Researcher: A glutamate on a target helix stands out, held by the backbone of four consecutive binder residues. The target is a JAB1/MPN/MOV34 metalloenzyme domain-containing protein from unclassified Chloroflexota, and the binder is a nanobody.

Target sequence: MSPDSVQISQTAMRIMERQVREAAPLEACGLVGGPPGRGQLVLPVENAAASPTRFRMAPQGQLDALFSLERRGLELVAIYHSHPAGPVMPSATDLEEAAYPEAAYLIWAPDATGWSCRAFALREGQFQLVPLEVVG

Starting nanobody: QVQLQESGGGLVQAGGSLRLSCAASGSITFIYKRGWYRQAPGKQRELLASIGIAGRAKYADSVKDRFTISRDNAKNTVYLQINSLKPEDTAVYYCNSYIIGGRGSFTEYWGQGTQVTVSS

The two are predicted to dock like this:
Amino acid sequence: MSPDSVQISQTAMRIMERQVREAAPLEACGLVGGPPGRGQLVLPVENAAASPTRFRMAPQGQLDALFSLERRGLELVAIYHSHPAGPVMPSATDLEEAAYPEAAYLIWAPDATGWSCRAFALREGQFQLVPLEVVG
Amino acid sequence: QVQLQESGGGLVQAGGSLRLSCAASGSITFIYKRGWYRQAPGKQRELLASIGIAGRAKYADSVKDRFTISRDNAKNTVYLQINSLKPEDTAVYYCNSYIIGGRGSFTEYWGQGTQVTVSS
């Protein structure tokens, strides 16, 4: 079931923001784990595409992160990446490559004051914007 | 490409048991998450059980005391043990898997299903 909203801890938001800022102009990516619907643990993953306009999680890093979540009893709450040149919206390629509807998809992009993030749910082959609540 | 094939269905008396199998074949790099679903005539497909990469199982409340999911990674096979069967369990049972390809993206695969029919 795809999520109706997602909560992300303030600490997790800061960790992702730092990574996407420091990786710019290249896309950054990773996973967020936690209790259902509540992202708390950020697991950055190397972008093997090494590209300002595409991401591809390095396979071993992705595997290690997924094992780590399950061994900790955490869910895969969100999958994130950045668009250093914007927009804070998923691309056609993001949609074509998304296949795990149980996670929220977070897109980071720069704005006038820094970086912003939006959350999307994959429903019936389309991304739909959902509420992102920063907690804690 | 990856193909999923279910087996182990059939006709069984109420109170009986079956073990369903779902073998994955083809170009398999890494199987992340596997699940079992069923669909009775005129009803929507429902999730029964899922099992994660490290073996953690989850169950629908309706079946949690009677069904057990397990996986054998050496055989790329996931099982569903279905016990204390009732006529209401009559359905086509499907497996799915999320597989991570060499490009690091998830791809969802479904089997064609196996019929389970429970007679009273």

Modeller: That glutamate is target E70. Numbering runs sequentially along each chain, without an antibody scheme. Every structure and binding effect here is computed from a modelled interface, not measured.

Researcher: What does F30→V in the binder's CDR1 do?

Modeller: Predicted binding is about the same, so the starting design remains the reference, our best so far. Phenylalanine touches target L63 and F67, while valine reaches only L63, suggesting this F67 contact is dispensable.

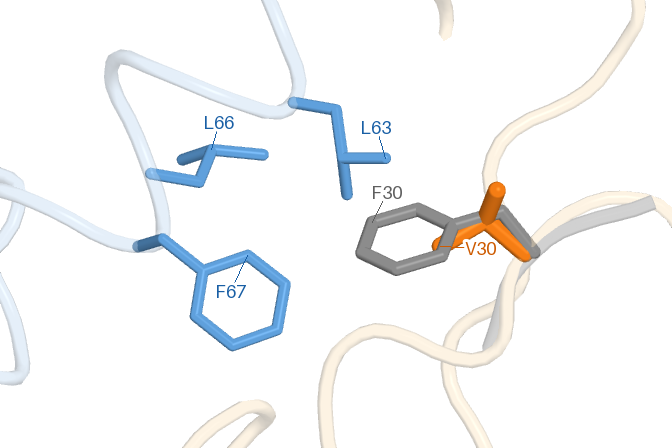
Binder F30→V beside target L63, L66 and F67, with the old side chain gray, the new one orange and target residues blue. In every panel, a dashed line is a polar contact in that particular model; only those that persist from model to model count as bonds in the text.

Researcher: And I53→V/Y98→L, in CDR2 and CDR3?

Modeller: This mutant is predicted to bind more tightly and becomes the reference. Valine keeps the backbone hydrogen bond to target E70, but trades packing against E70 for L63. Leucine gives up the tyrosine's contacts with target Y100 and P101. Neither swap can be credited alone.

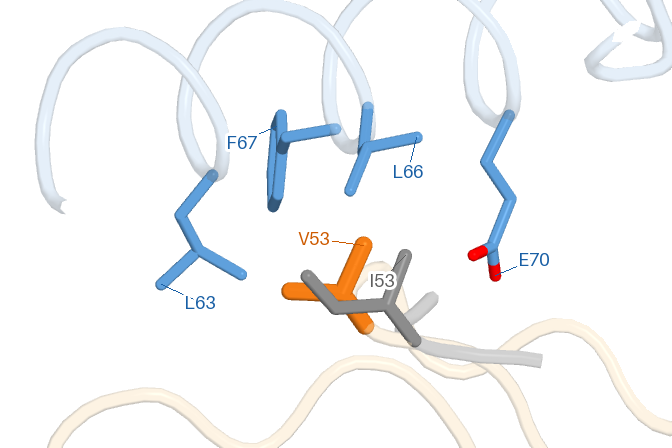
Binder I53→V beside target L63, L66, F67 and E70.

Researcher: What about L98→S/G102→M, both in CDR3?

Modeller: It scores far below the reference. Neither leucine nor serine steadily engages the target, and methionine leans on target R56, which glycine only grazes. These contacts don't explain the drop.

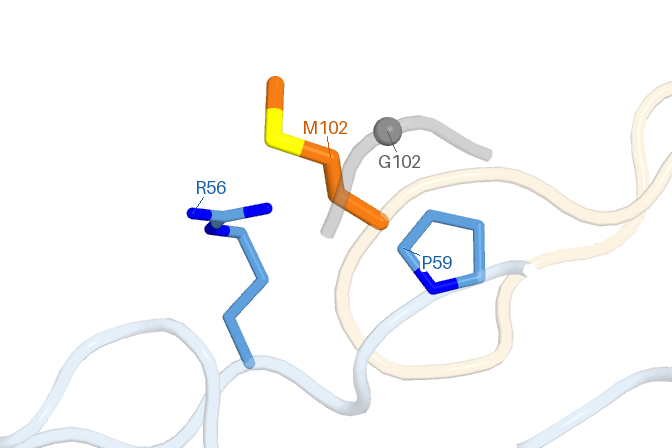
Binder G102→M near target R56 and P59.

Researcher: How does I100→G in CDR3 fare?

Modeller: Predicted binding is stronger, and the swap carries forward. Isoleucine's contacts with target P59, Q62, L63 and L66 disappear, but binder F30 shifts onto the last three. Removing the side chain may let that ring settle against the helix.

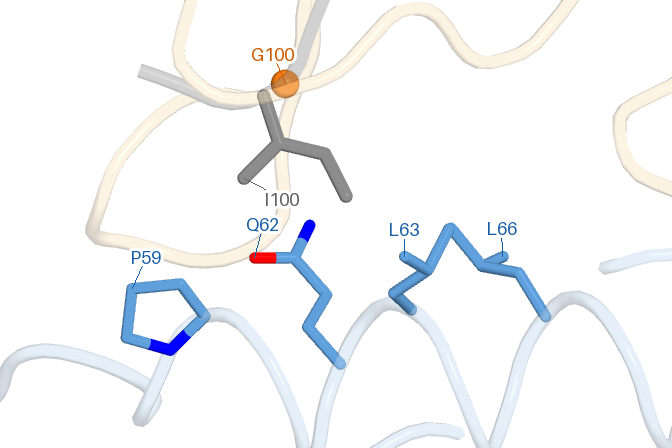
Binder I100→G beside target P59, Q62, L63 and L66.

Researcher: And F106→E, further along CDR3?

Modeller: Predicted binding is far weaker. Phenylalanine lies against target L66, L76 and Y100, whereas glutamate finds no lasting partner. A charged group is probably a poor match for this hydrophobic patch.

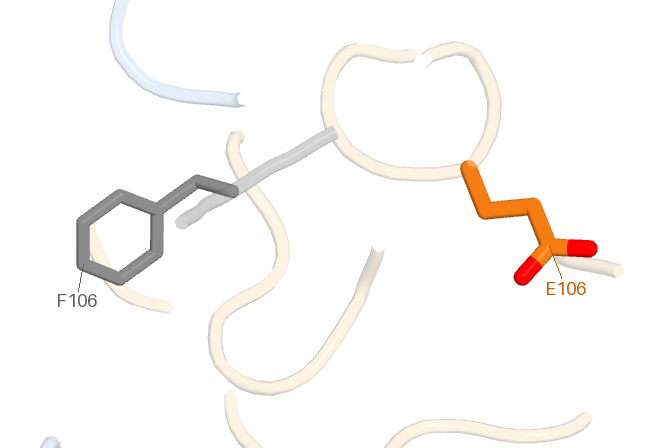
Binder F106→E, with the old binder laid onto the new pose and no target residue near enough to draw.

Researcher: What happens with G52→E/K58→S in CDR2?

Modeller: The mutant scores far below the reference. Beforehand, binder G52 skims target E70 and binder K58 forms a salt bridge with target E75; afterwards, the nanobody cannot be placed reliably. Adding negative charge and removing positive charge near two glutamates could both hurt.

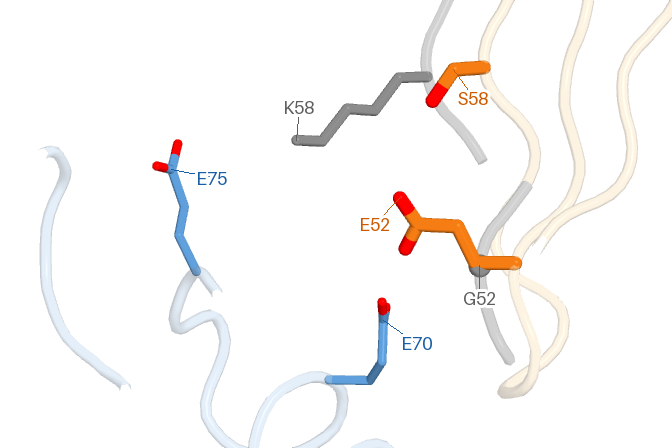
Binder G52→E/K58→S with target E70 and E75.

Researcher: And A54→E in the same loop?

Modeller: It is predicted to bind more weakly. Glutamate retains alanine's contacts with target F67 and E70 and adds a salt bridge to target R71. CDR3 loses hydrogen bonds to target F55 and M57, though the cause of the decline is unclear. An extra salt bridge guarantees nothing.

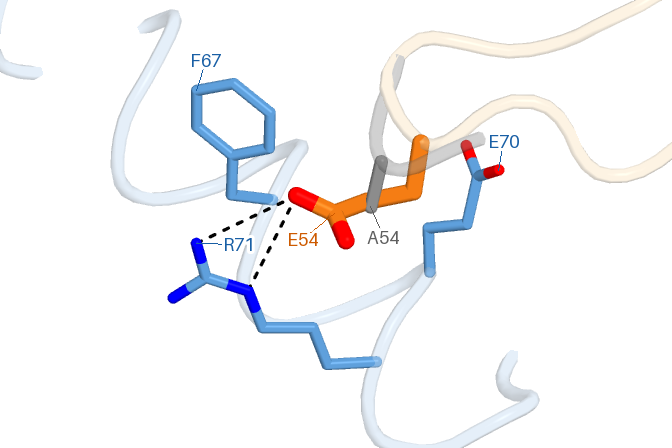
Binder A54→E beside target F67, E70 and R71.

Researcher: What does G104→F in CDR3 do?

Modeller: It scores about level, and the reference stays. Glycine's backbone hydrogen bond to target Q62 gives way to ring packing against target F55, H81, E97, A98 and Y105. Hydrogen bonds lost along the loop may offset that added surface.

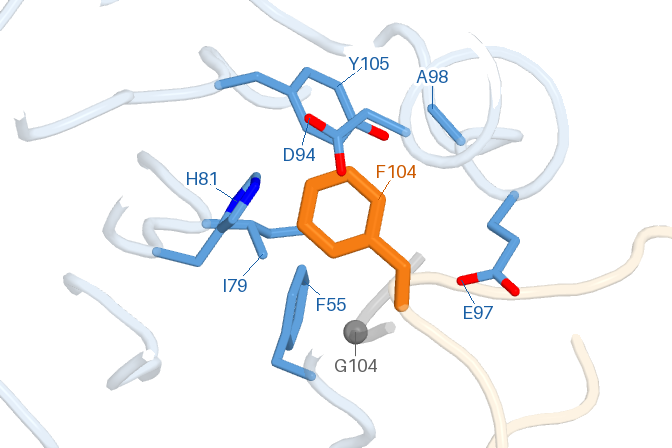
Binder G104→F among target F55, H81, E97, A98 and Y105.

Researcher: What about reversing the CDR2 swap with V53→I?

Modeller: Predicted binding hardly changes, so valine stays. Both residues touch target F67 and bond to E70 through the backbone, although isoleucine loses target L66. Either branched side chain seems adequate here.

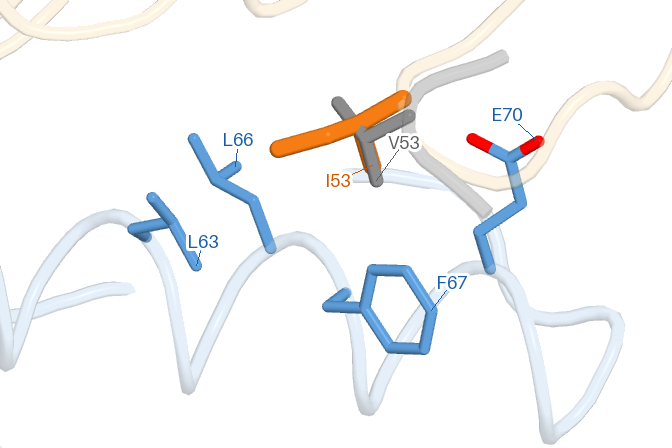
Binder V53→I beside target L63, L66, F67 and E70.

Researcher: And the CDR3 reversal L98→Y?

Modeller: This mutant scores above the reference and replaces it. Leucine by now touches target Y100, but tyrosine spans both Y100 and P101, plausibly because aromatic rings pack well against proline. That leaves the earlier gain from I53→V/Y98→L unexplained; the surrounding sequence may matter.

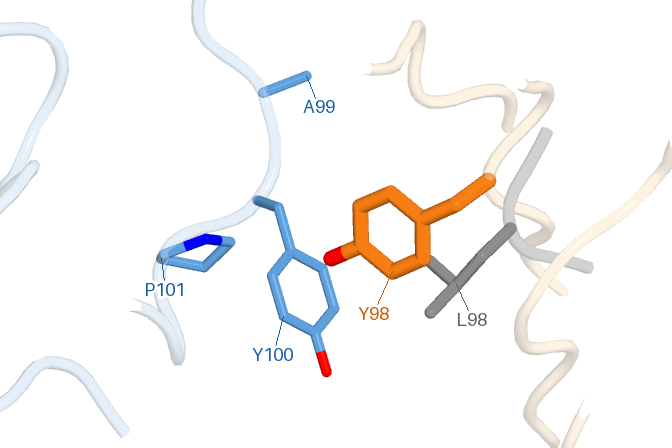
Binder L98→Y beside target A99, Y100 and P101.

Researcher: How does G100→L in CDR3 compare?

Modeller: It is predicted to bind far more weakly. Glycine just brushes target Q62, and leucine makes only glancing contact with P59, Q62 and L63. Meanwhile binder F30 loses target P59 and Q62, again suggesting that bulk here interferes with that ring.

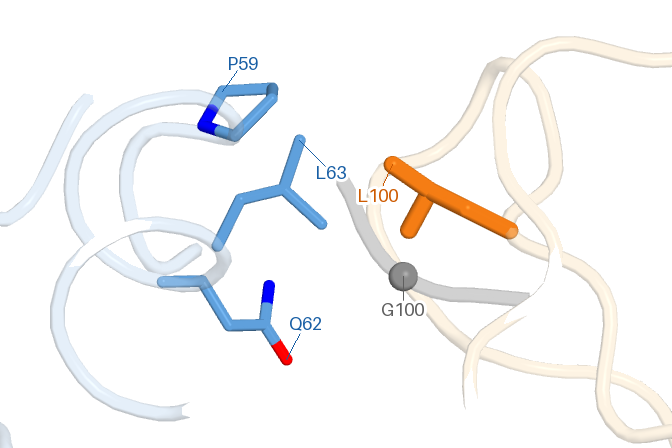
Binder G100→L near target P59, Q62 and L63.

Researcher: And G55→N in CDR2?

Modeller: Predicted binding is essentially unchanged, and the swap is not kept. Both residues hydrogen-bond to target E70 through the backbone, which may be why the side chain matters little.

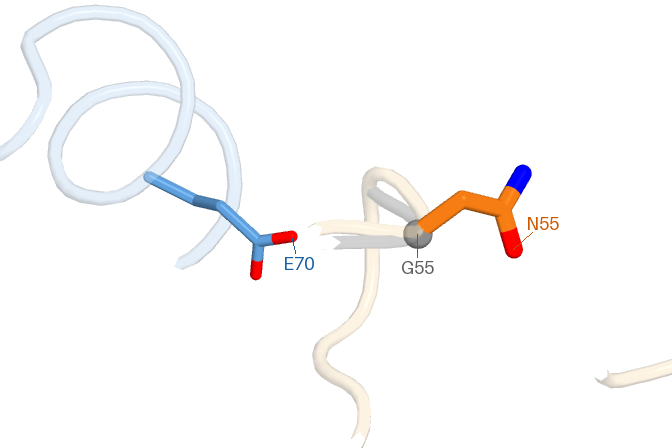
Binder G55→N beside target E70.

Researcher: What comes of G102→S in CDR3?

Modeller: It scores below the reference. Serine rests more fully on target R56 than glycine does and makes a backbone hydrogen bond with target M57. However, binder T29 and F30 lose target P59, and binder Y32 loses target L76. The local gain may come at CDR1's expense.

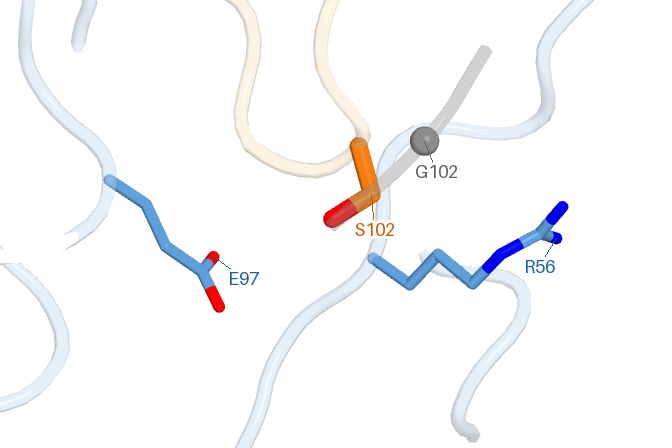
Binder G102→S near target R56 and E97.

Researcher: And Y32→F in CDR1?

Modeller: It scores on a par with the reference, which stands. Either ring contacts target L66, L76 and Y100, so the hydroxyl appears unnecessary.

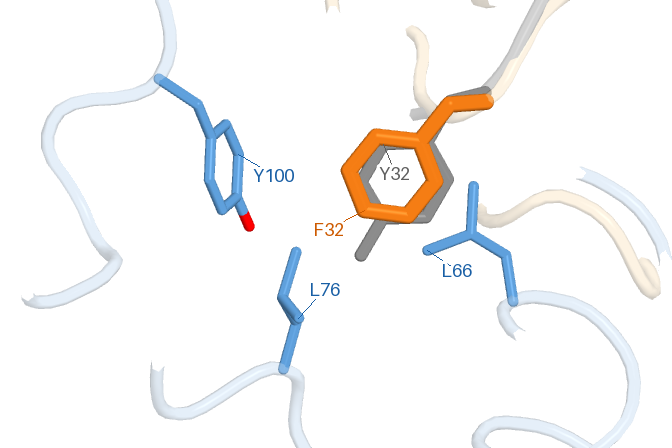
Binder Y32→F beside target L66, L76 and Y100.

Researcher: What about G100→S/G104→Q in CDR3?

Modeller: Predicted binding is much weaker. Serine, like glycine, scarcely reaches target Q62. Glutamine replaces a backbone bond to target E97 with packing on F55 and E97 and a hydrogen bond to D94. Elsewhere, binder F30 loses target P59 and binder Y98 loses target P101. Replacing two glycines may reshape the loop, but their effects cannot be separated.

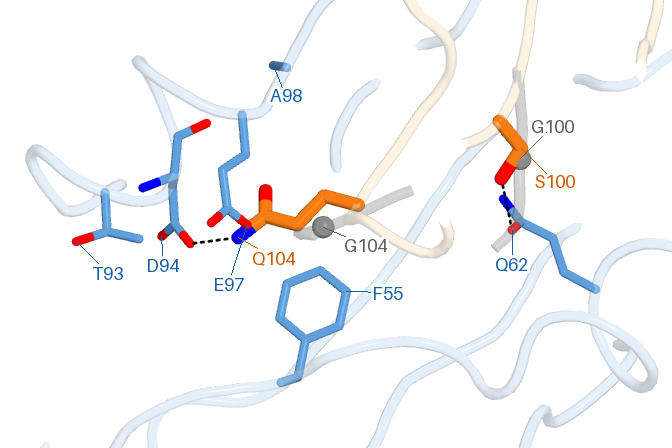
Binder G100→S/G104→Q with target F55, Q62, D94 and E97.

Researcher: And F30→T/Y98→R, in CDR1 and CDR3?

Modeller: The mutant scores far below the reference. Binder F30 normally covers target P59, Q62, L63 and L66, and binder Y98 covers target Y100 and P101. With both rings replaced by polar side chains, no dependable binding arrangement emerges. Lost packing is a likely cause, though either swap could dominate.

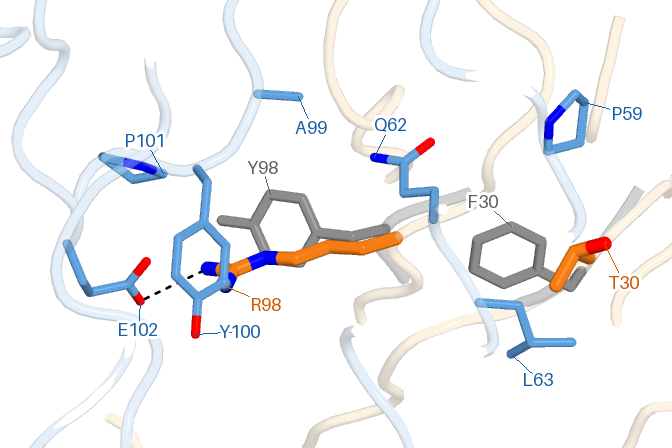
Binder F30→T/Y98→R with target P59, Q62, L63, Y100 and P101.

Researcher: Which design is best overall?

Modeller: The one carrying I53→V/I100→G, with binder Y98 restored. It is predicted to bind far more tightly than the start, with a confidently modelled interface.

Its sequence: QVQLQESGGGLVQAGGSLRLSCAASGSITFIYKRGWYRQAPGKQRELLASIGVAGRAKYADSVKDRFTISRDNAKNTVYLQINSLKPEDTAVYYCNSYIGGGRGSFTEYWGQGTQVTVSS

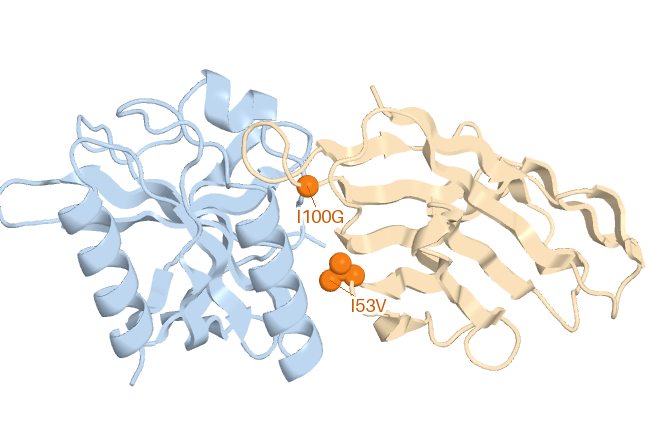
The final complex, with the target pale blue, the binder pale orange and the changes I53→V/I100→G marked by orange spheres.

Researcher: So what does this target want from a binder?

Modeller: The predictions favor aromatic rings at binder positions 30, 32, 98 and 106, covering the target's helix face around L66 and the neighboring L76, Y100 and P101. Position 32 accepts tyrosine or phenylalanine, and position 30 tolerates valine in the starting design.

They also favor the backbone of binder residues 53 to 56 holding target E70, with valine or isoleucine at 53. In the best model, binder K33, K58 and R103 pair with target E102, E75 and E97, respectively, though no single swap isolates their value.

Glycine is preferred at binder positions 100 and 102, probably for room and flexibility. The predictions argue against bulk at 100, acidic swaps in CDR2 and glutamate at 106. A new contact is best judged alongside whatever the rest of the interface gives up.